Substitutions in a nanobody against a DUF1811 family protein

The target, a DUF1811 family protein from Salibacterium salarium, possibly one domain of it: MKKKYSEMTEHELWEEIAYLNEKSKKAEQLGMVSEFAVYEQKRVMAEAYMLNPDDFMAGQRYSIKQEAGTFFVKYYNGIFAWGFREQSDKLEALPISLLETIRPSSI

The starting binder, a 113-residue nanobody: QVQLVESGGGLVQPGRSLRLSCAASGYISSNSIMAWYRQAPGKQRELVASIFDGAFAFYADSVKGRFTISRDNGKNTVYLQMNSLKPEDTAVYYCNVEDNDYWGQGTQVTVSS

Here is the predicted structure of the unmutated complex.
């Protein structure tokens, strides 16, 4: 049986991410849309377990990787940020690997 | 071996809602993605929505904002809430688990006046 991402070491996660990156690139090249989405979803989860939730702040708004819009974080539970997308009152979870600091203005 | 049983389909008018259920028998790894697919006559089976660990979901562009996938890991059950249904949503809907070769009979969803 495959080891849970939460139980993997950093080295095991890096190997998993590398494997998933190769698989998703191959799926994209072959036009395999469903397979690409699955591999990308797994990659996002494996990457979340490489990050430290303490590097993120509740009560902050973040950009969401690879999509338009932002996400307001109400609280964290493990590697999941719980909050709201723009113009939504639906509480959702996103893995912290999808959050980006909103682009700072130039100084 | 995992068996998957879909239910909840039916005939509905445009703009109405349906909720599909999928019950899995057997072990499903926490690293597995559960997903809904659909296949209309003469078309390829396409991914509609998928979910990892009951929280992280992906949606096809054609259903974003209208469909919601959810998963009950304790019951090995995945759901698809389908709102604002359109005639182009007419298809047989299948659930599946990543790496599973077995597909059930699916559940027919027909959206028509």
């Amino acid at each position: 049986m495959k080891k849970k991402y939460s139980e993997m070491t950093e080295h095991e996660l890096w190997e998993e991410i590398a494997y998933l990156n190769e698989k998703s690139k191959k799926a994209e090249q072959l036009g395999m849309v469903s397979e690409f989405a699955v591999y990308e979803q797994k990659r996002v989860m494996a990457e979340a377990y490489m990050l430290n939730p303490d590097d993120f702040m509740a009560g902050q708004r973040y950009s969401i990787k690879q999509e338009a819009g932002t996400f307001f974080v109400k609280y964290y539970n493990g590697i999941f940020a719980w909050g709201f997308r723009e113009q939504s009152d639906k509480l959702e979870a996103l893995p912290i690997s999808l959050l980006e600091t909103i682009r700072p203005s130039s100084i | 071996q995992v068996q998957l049983v879909e239910s909840g389909g039916g005939l509905v008018q445009p703009g109405r809602s349906l909720r599909l259920s999928c019950a899995a028998s057997g072990y499903i790894s926490s690293n597995s993605i559960m997903a809904w697919y659909r296949q209309a006559p003469g078309k390829q089976r396409e991914l509609v929505a998928s979910i990892f660990d009951g929280a992280f979901a992906f949606y096809a562009d054609s259903v974003k904002g209208r469909f919601t996938i959810s998963r009950d890991n304790g019951k090995n059950t995945v759901y698809l809430q389908m709102n604002s249904l359109k005639p182009e949503d007419t298809a047989v809907y299948y659930c599946n688990v990543e790496d599973n070769d077995y597909w059930g009979q699916g559940t027919q969803v027909t959206v028509s006046s």

The site centers on a helical stretch of the target, from S34 to M45, flanked by its N-terminal residues and by F80, P95 and L98. All structures and binding outcomes here are computed, and none has been tested by experiment. Numbering runs sequentially along each chain, without an antibody scheme. Substitutions are always in the binder, and each variant is made from and compared with the baseline, the best design so far.

1. A57 in CDR2 grazes target Q41, while E98 in CDR3 rests against target V38 and forms a salt bridge with K42. What is the predicted verdict on A57G with E98A? Detrimental. The variant has no reliable pose. Alanine gives up the reach and charge of glutamate, and glycine may loosen CDR2, but their effects cannot be separated.

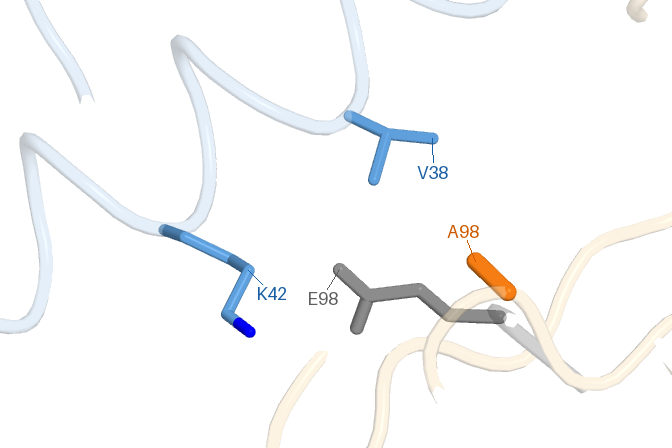
E98A, laid onto the baseline's pose near target V38 and K42, with the old side chain gray, the new one orange and target residues blue. Here and below, any dashes link polar atoms that lie close in one sampled model; the description keeps to bonds found in a majority of the models.

2. Y27 in CDR1 touches target M1. In CDR2, I51 brushes target Q41, and F56 lies against Q41, V44, M45, P95 and L98. Is the Y27F, I51P, F56A variant predicted to bind more strongly or more weakly? More weakly. No dependable pose emerges. Alanine probably leaves a largely hydrophobic pocket empty, though proline could also distort the start of CDR2.

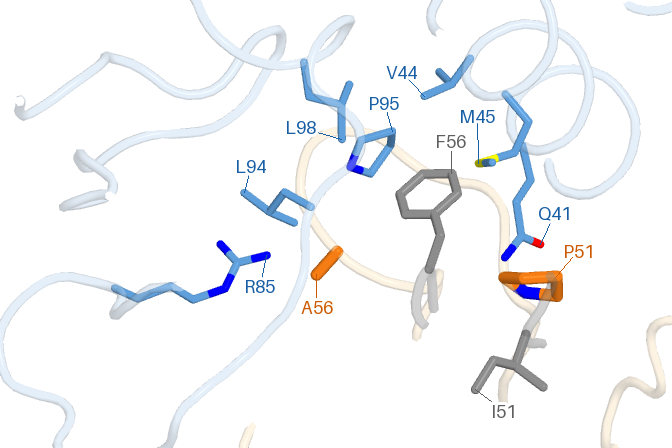
F56A and I51P, laid onto the baseline's pose, with target Q41, V44, M45, P95 and L98.

3. S30 in CDR1 touches target K4, F52 in CDR2 sits against target Y5, Q41 and M45, and E98 pairs with target K42. Is modelled binding worse or better with S30D, F52L and E98Q? Worse. The placement is too uncertain to read contacts from. Losing the broad ring at 52 is one plausible cause, but the accompanying charge changes are not ruled out.

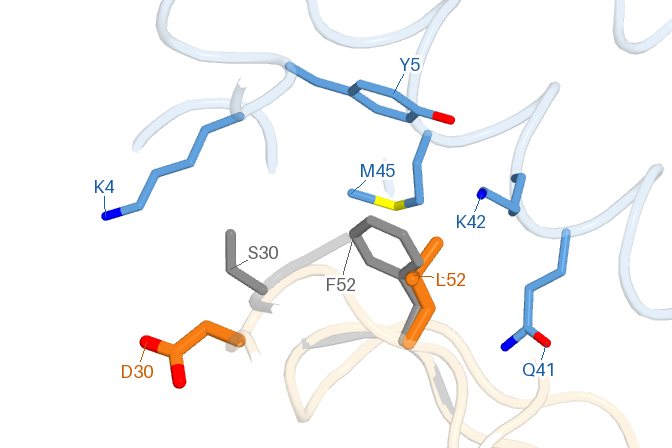
F52L and S30D, laid onto the baseline's pose, with target K4, Y5, Q41 and M45.

4. Y27 meets target M1, I33 in CDR1 meets target V38, Q41 and K42, and F52 covers target M45. Are Y27D, I33L and F52R together bad news for predicted binding? Yes, they are. The variant finds no trustworthy pose. Arginine would bring a positive charge to a partly nonpolar surface close to target K42, which may be the difficulty.

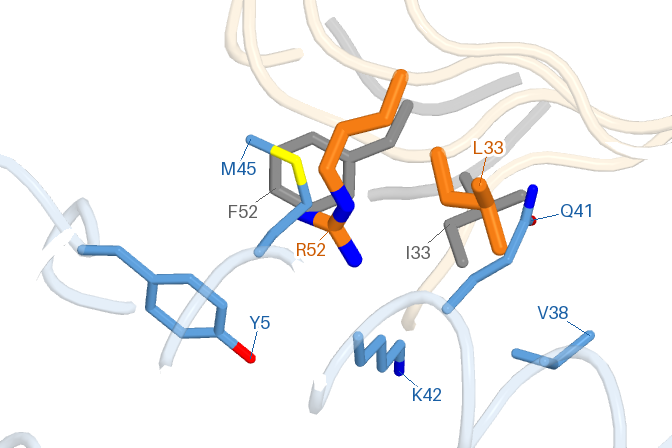
F52R and I33L beside target Y5, V38, Q41, K42 and M45.

5. N31 in CDR1 touches target Y5 and hydrogen-bonds to the backbone of K3 and Y5. What is the computed verdict on N31D? Beneficial, and this becomes the baseline. D31 keeps its hold on target Y5 and now lies against K4, while the bond to K3 and binder Y27's contact with M1 disappear. A negative charge likely suits this lysine-rich segment, where a helix begins.

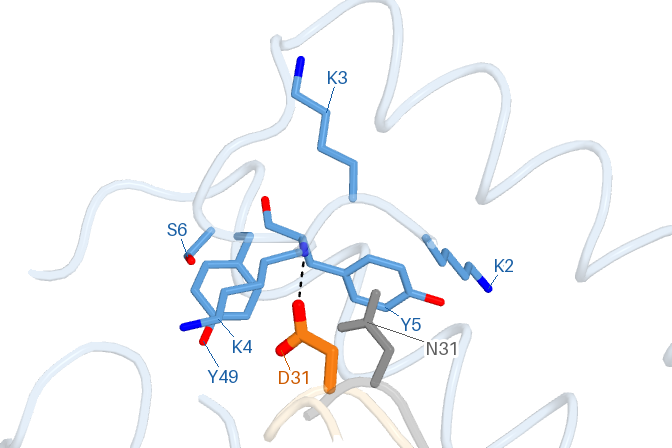
N31D beside target K3, K4, Y5 and S6.

6. I33 touches target V38, Q41 and K42, and F56 fills the pocket lined by target V44, M45, P95 and L98. Is the I33L, F56Y variant a stronger or weaker binder in the prediction? Stronger, so both substitutions carry forward. Y56 preserves the ring's contacts and the backbone hydrogen bond to target Q41, while L33 touches only V38. Binder S29 gains contact with target K4, and binder S50 loses its backbone bond to Q41. These contacts do not explain the gain.

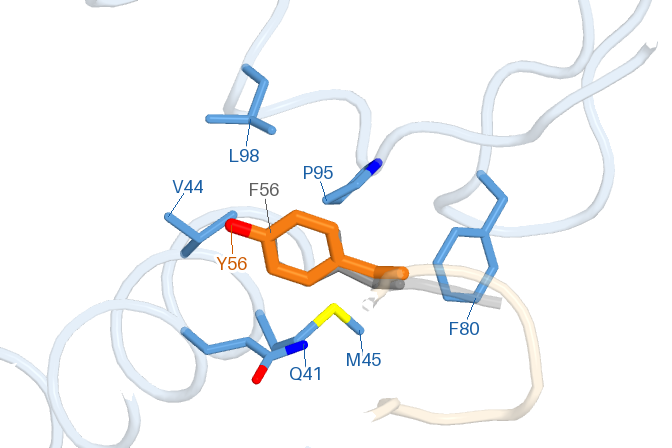
F56Y among target Q41, V44, M45, P95 and L98.

7. In CDR2, D53 touches target F80, G54 makes no lasting contact, and F58 rests on target A37. Is predicted binding worse or better with D53S, G54P and F58Y? Better, and all three enter the baseline. P54 lies against target F80 and W82, S53 only skims F80, Y58 stays on A37, and binder S50 regains its backbone bond to Q41. Proline stacks well on aromatic rings and stiffens a loop, making it a likely contributor, though it is not tested alone.

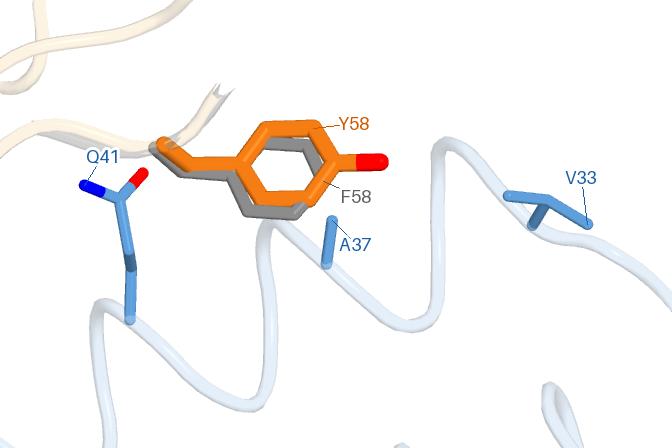
F58Y beside target V33, A37 and Q41.

8. In this baseline, D31 touches target K4 and hydrogen-bonds to S6, F52 lies on target Q41, K42 and M45, and P54 meets target F80 and W82. Do D31A, F52I and P54L spell trouble for modelled binding? Yes, the predicted loss is large. A31 and L54 make no sustained contact, I52 misses K42, and binder S50 loses its backbone bond to Q41. Binder L33, A55 and D99 pick up target Q41, W82 and K2, respectively, which apparently cannot offset weakening both flanks and the center.

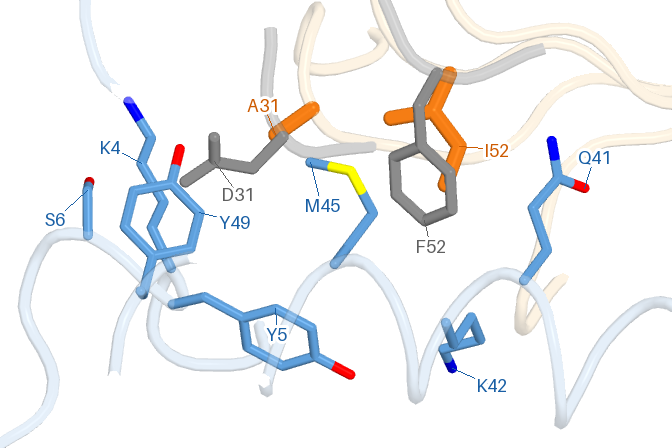
F52I and D31A with target K4, S6, Q41, K42 and M45.

9. D31 engages target K4 and S6, and E98 forms its salt bridge with target K42. What verdict does the prediction give on D31E with E98D? Beneficial, and the pair joins the baseline. E31 keeps those contacts and adds hydrogen bonds to the backbone of target Y5 and S6, while D98 retains the salt bridge. The longer glutamate probably reaches the exposed backbone amides at the helix start more easily, although either substitution could contribute.

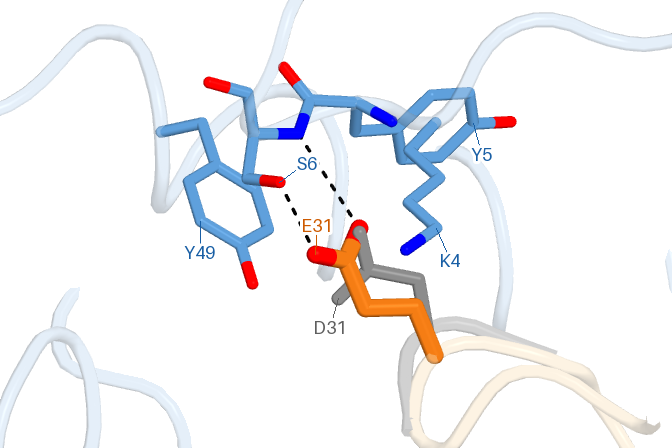
D31E beside target K4, Y5 and S6.

10. S29 in CDR1 just reaches target K4, and D99 in CDR3 touches target K2. Is the S29E, D99Y variant expected to bind more strongly or more weakly? Neither; it is about on par, and the baseline stays. E29 forms a salt bridge with target K4, while Y99 lies against M1 and K2 and hydrogen-bonds to the K2 backbone. Contacts with an exposed, probably mobile chain end may be worth little, or losing the charge at 99 may cancel a gain.

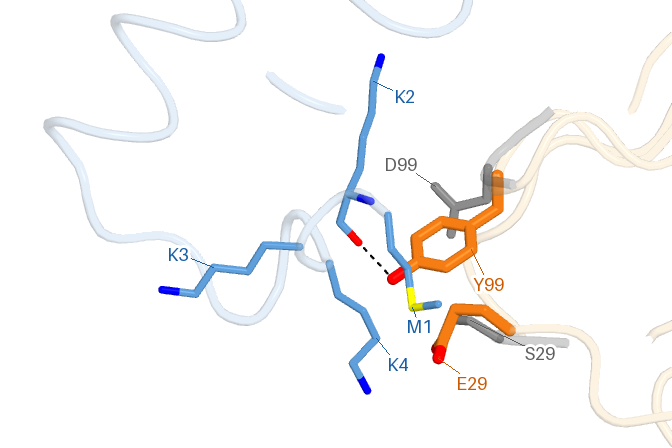
D99Y and S29E beside target M1, K2 and K4.

11. Y56 lies against target Q41, V44, M45, P95 and L98, and its backbone hydrogen-bonds to Q41. Is computed binding worse or better with Y56Q? Worse. Q56 loses these contacts and instead hydrogen-bonds to target R85. This substitution stands alone, so the cost belongs to position 56. A flexible polar side chain appears to be a poor replacement for a ring in this pocket.

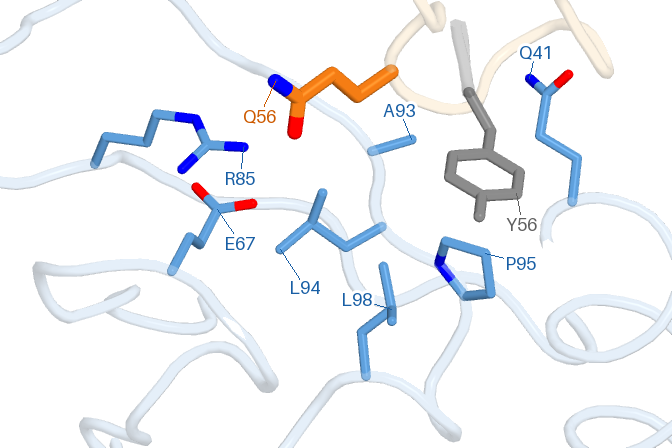
Y56Q with target Q41, R85, P95 and L98.

12. E31 bonds to target Y5 and S6, while F52 and Y56 both contact target Q41 and M45. Is combining E31W, F52M and Y56L bad news for predicted binding? Yes, very bad news. No credible pose remains. Tryptophan cannot accept hydrogen bonds as a carboxylate does, and methionine and leucine lack flat ring faces. Hydrophobicity alone seems insufficient, though the blame cannot be divided.

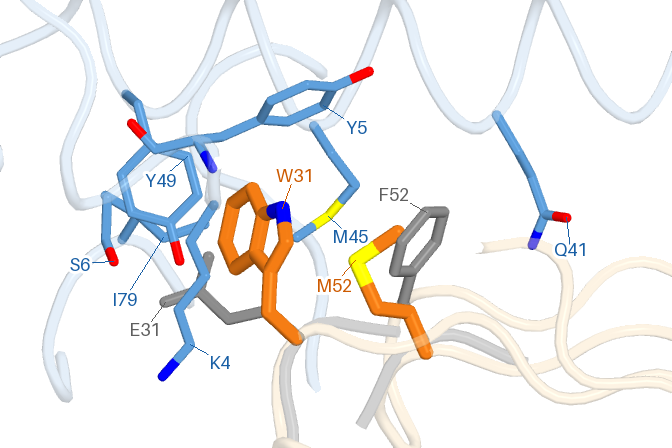
E31W and F52M, laid onto the baseline's pose, with target K4, Y5, S6, Q41 and M45.

13. L33 rests on target V38, S53 skims target F80, and P54 meets F80 and W82. What is the modelled verdict on L33A, S53A and P54S? Strongly detrimental. A33 and S54 lose regular contact with the target, although binder A53 and A55 touch F80 and W82, respectively. The bonds from binder E31 to the target backbone also vanish, as does binder S50's backbone bond to Q41. Trimming these nonpolar supports may unsettle the whole interface.

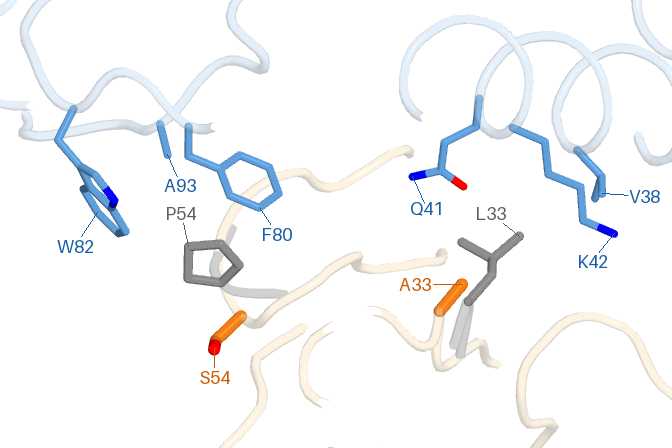
P54S and L33A with target V38, F80 and W82.

14. S50 in CDR2 hydrogen-bonds to target Q41 through both side chain and backbone, and P54 sits on target F80 and W82. Is the S50K, P54V variant predicted to be a stronger or weaker binder? Far weaker. Its pose cannot be established. Lysine may be too long for the space beside Q41, and valine lacks proline's ring, so either could be responsible.

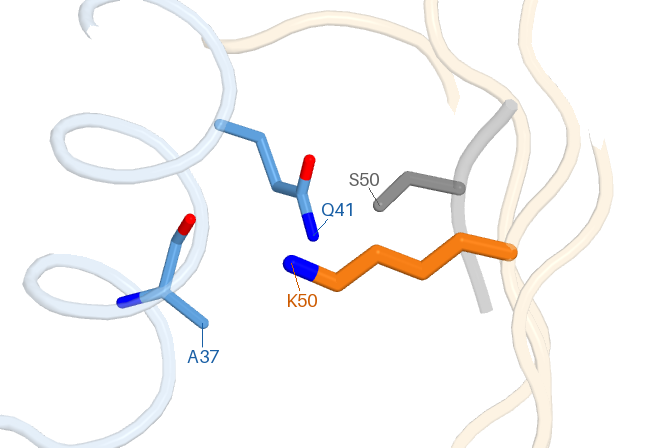
S50K beside target A37 and Q41.

15. A57 has only a glancing contact with target Q41. Is expected binding worse or better with A57Y? Neither; it is essentially unchanged, and A57 stays. Y57 still only grazes Q41, suggesting that it points away from the interface. Binder E31's bond to the target Y5 backbone, S50's backbone bond to Q41 and D98's salt bridge all drop out, so these particular links may be dispensable.

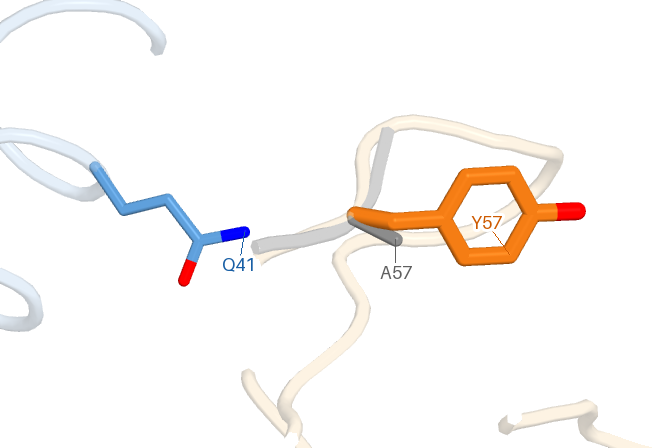
A57Y near target Q41.

16. D98 lies against target K42 and forms a salt bridge with it. Is D98N bad news for computed binding? No, it is neither good nor bad, and the baseline keeps D98. N98 hydrogen-bonds to K42 instead. A neutral polar partner seems sufficient for this lysine, which cautions against blaming the results for variants 1 and 3 on the lost charge alone.

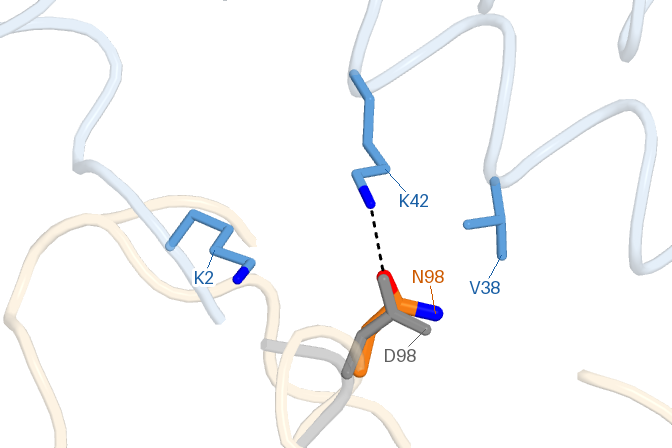
D98N near target K2, V38 and K42.

17. I51 makes only marginal contact with target Q41. What is the predicted verdict on I51V? Neutral, so I51 is retained. V51 remains just as marginal. Both residues are branched and hydrophobic, and this side chain probably supports the nanobody's own fold more than the interface.

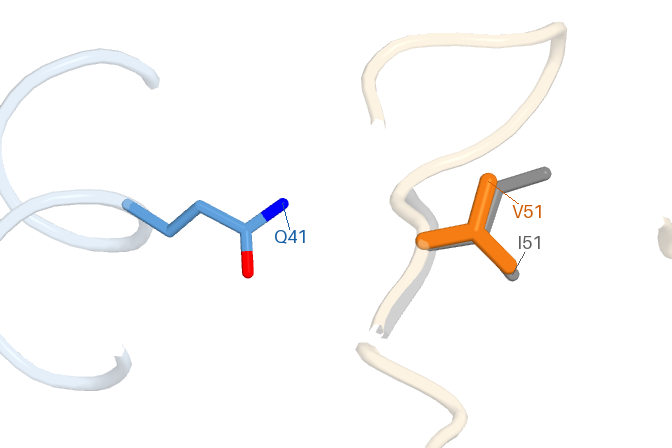
I51V near target Q41.

18. P54 contacts target F80 and W82, and Y56 occupies the pocket by target V44, M45, P95 and L98. Is the P54G, Y56F variant stronger or weaker in predicted binding? Weaker. F56 reproduces the contacts of tyrosine, whereas G54 has no persistent contact, and binder S53 and A55 settle against F80. This points to the missing proline as the likelier cause, though a role for the tyrosine hydroxyl is not excluded.

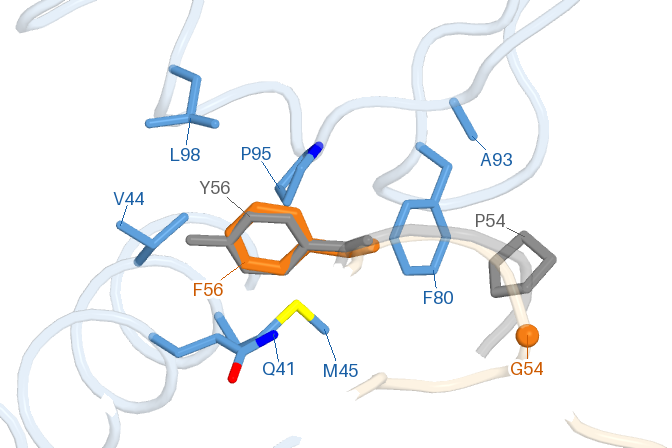
Y56F and P54G with target V44, M45, F80, P95 and L98.

The best design overall is variant 9, which carries N31E, I33L, D53S, G54P, F56Y, F58Y and E98D relative to the start. Its predicted binding is far better than the starting design's, and its interface is modelled with confidence.

Its sequence: QVQLVESGGGLVQPGRSLRLSCAASGYISSESLMAWYRQAPGKQRELVASIFSPAYAYYADSVKGRFTISRDNGKNTVYLQMNSLKPEDTAVYYCNVDDNDYWGQGTQVTVSS

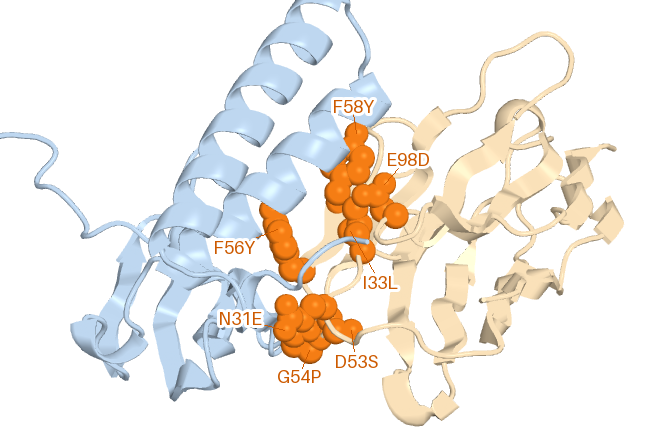
The final complex, with the target pale blue, the binder pale orange and the side chains that differ from the start as orange spheres.

For this target, the predictions favor an interface built mainly on CDR2. Binder position 56 does best with an aromatic ring in the pocket formed by target Q41, V44, M45, P95 and L98. They also favor phenylalanine at 52 over target Q41, K42 and M45, proline at 54 against target F80 and W82, and a small polar serine at 50 beside Q41. The evidence at 50, 52 and 54 comes only from combined substitutions.

Around that center, the predictions favor an acidic residue at binder position 31, with glutamate reaching the target backbone at Y5 and S6. The best design also places binder L33 on target V38, framework L47 on S34 and Y58 on A37. Position 98 can meet target K42 with either aspartate or asparagine.

The predictions argue against giving up the rings at 52, 54 or 56, making 31 nonpolar, shrinking 33 or putting a long charged side chain at 50. Extra bulk at 57, valine at 51 and added contacts with the target's first few residues through 29 and 99 bring no clear predicted benefit.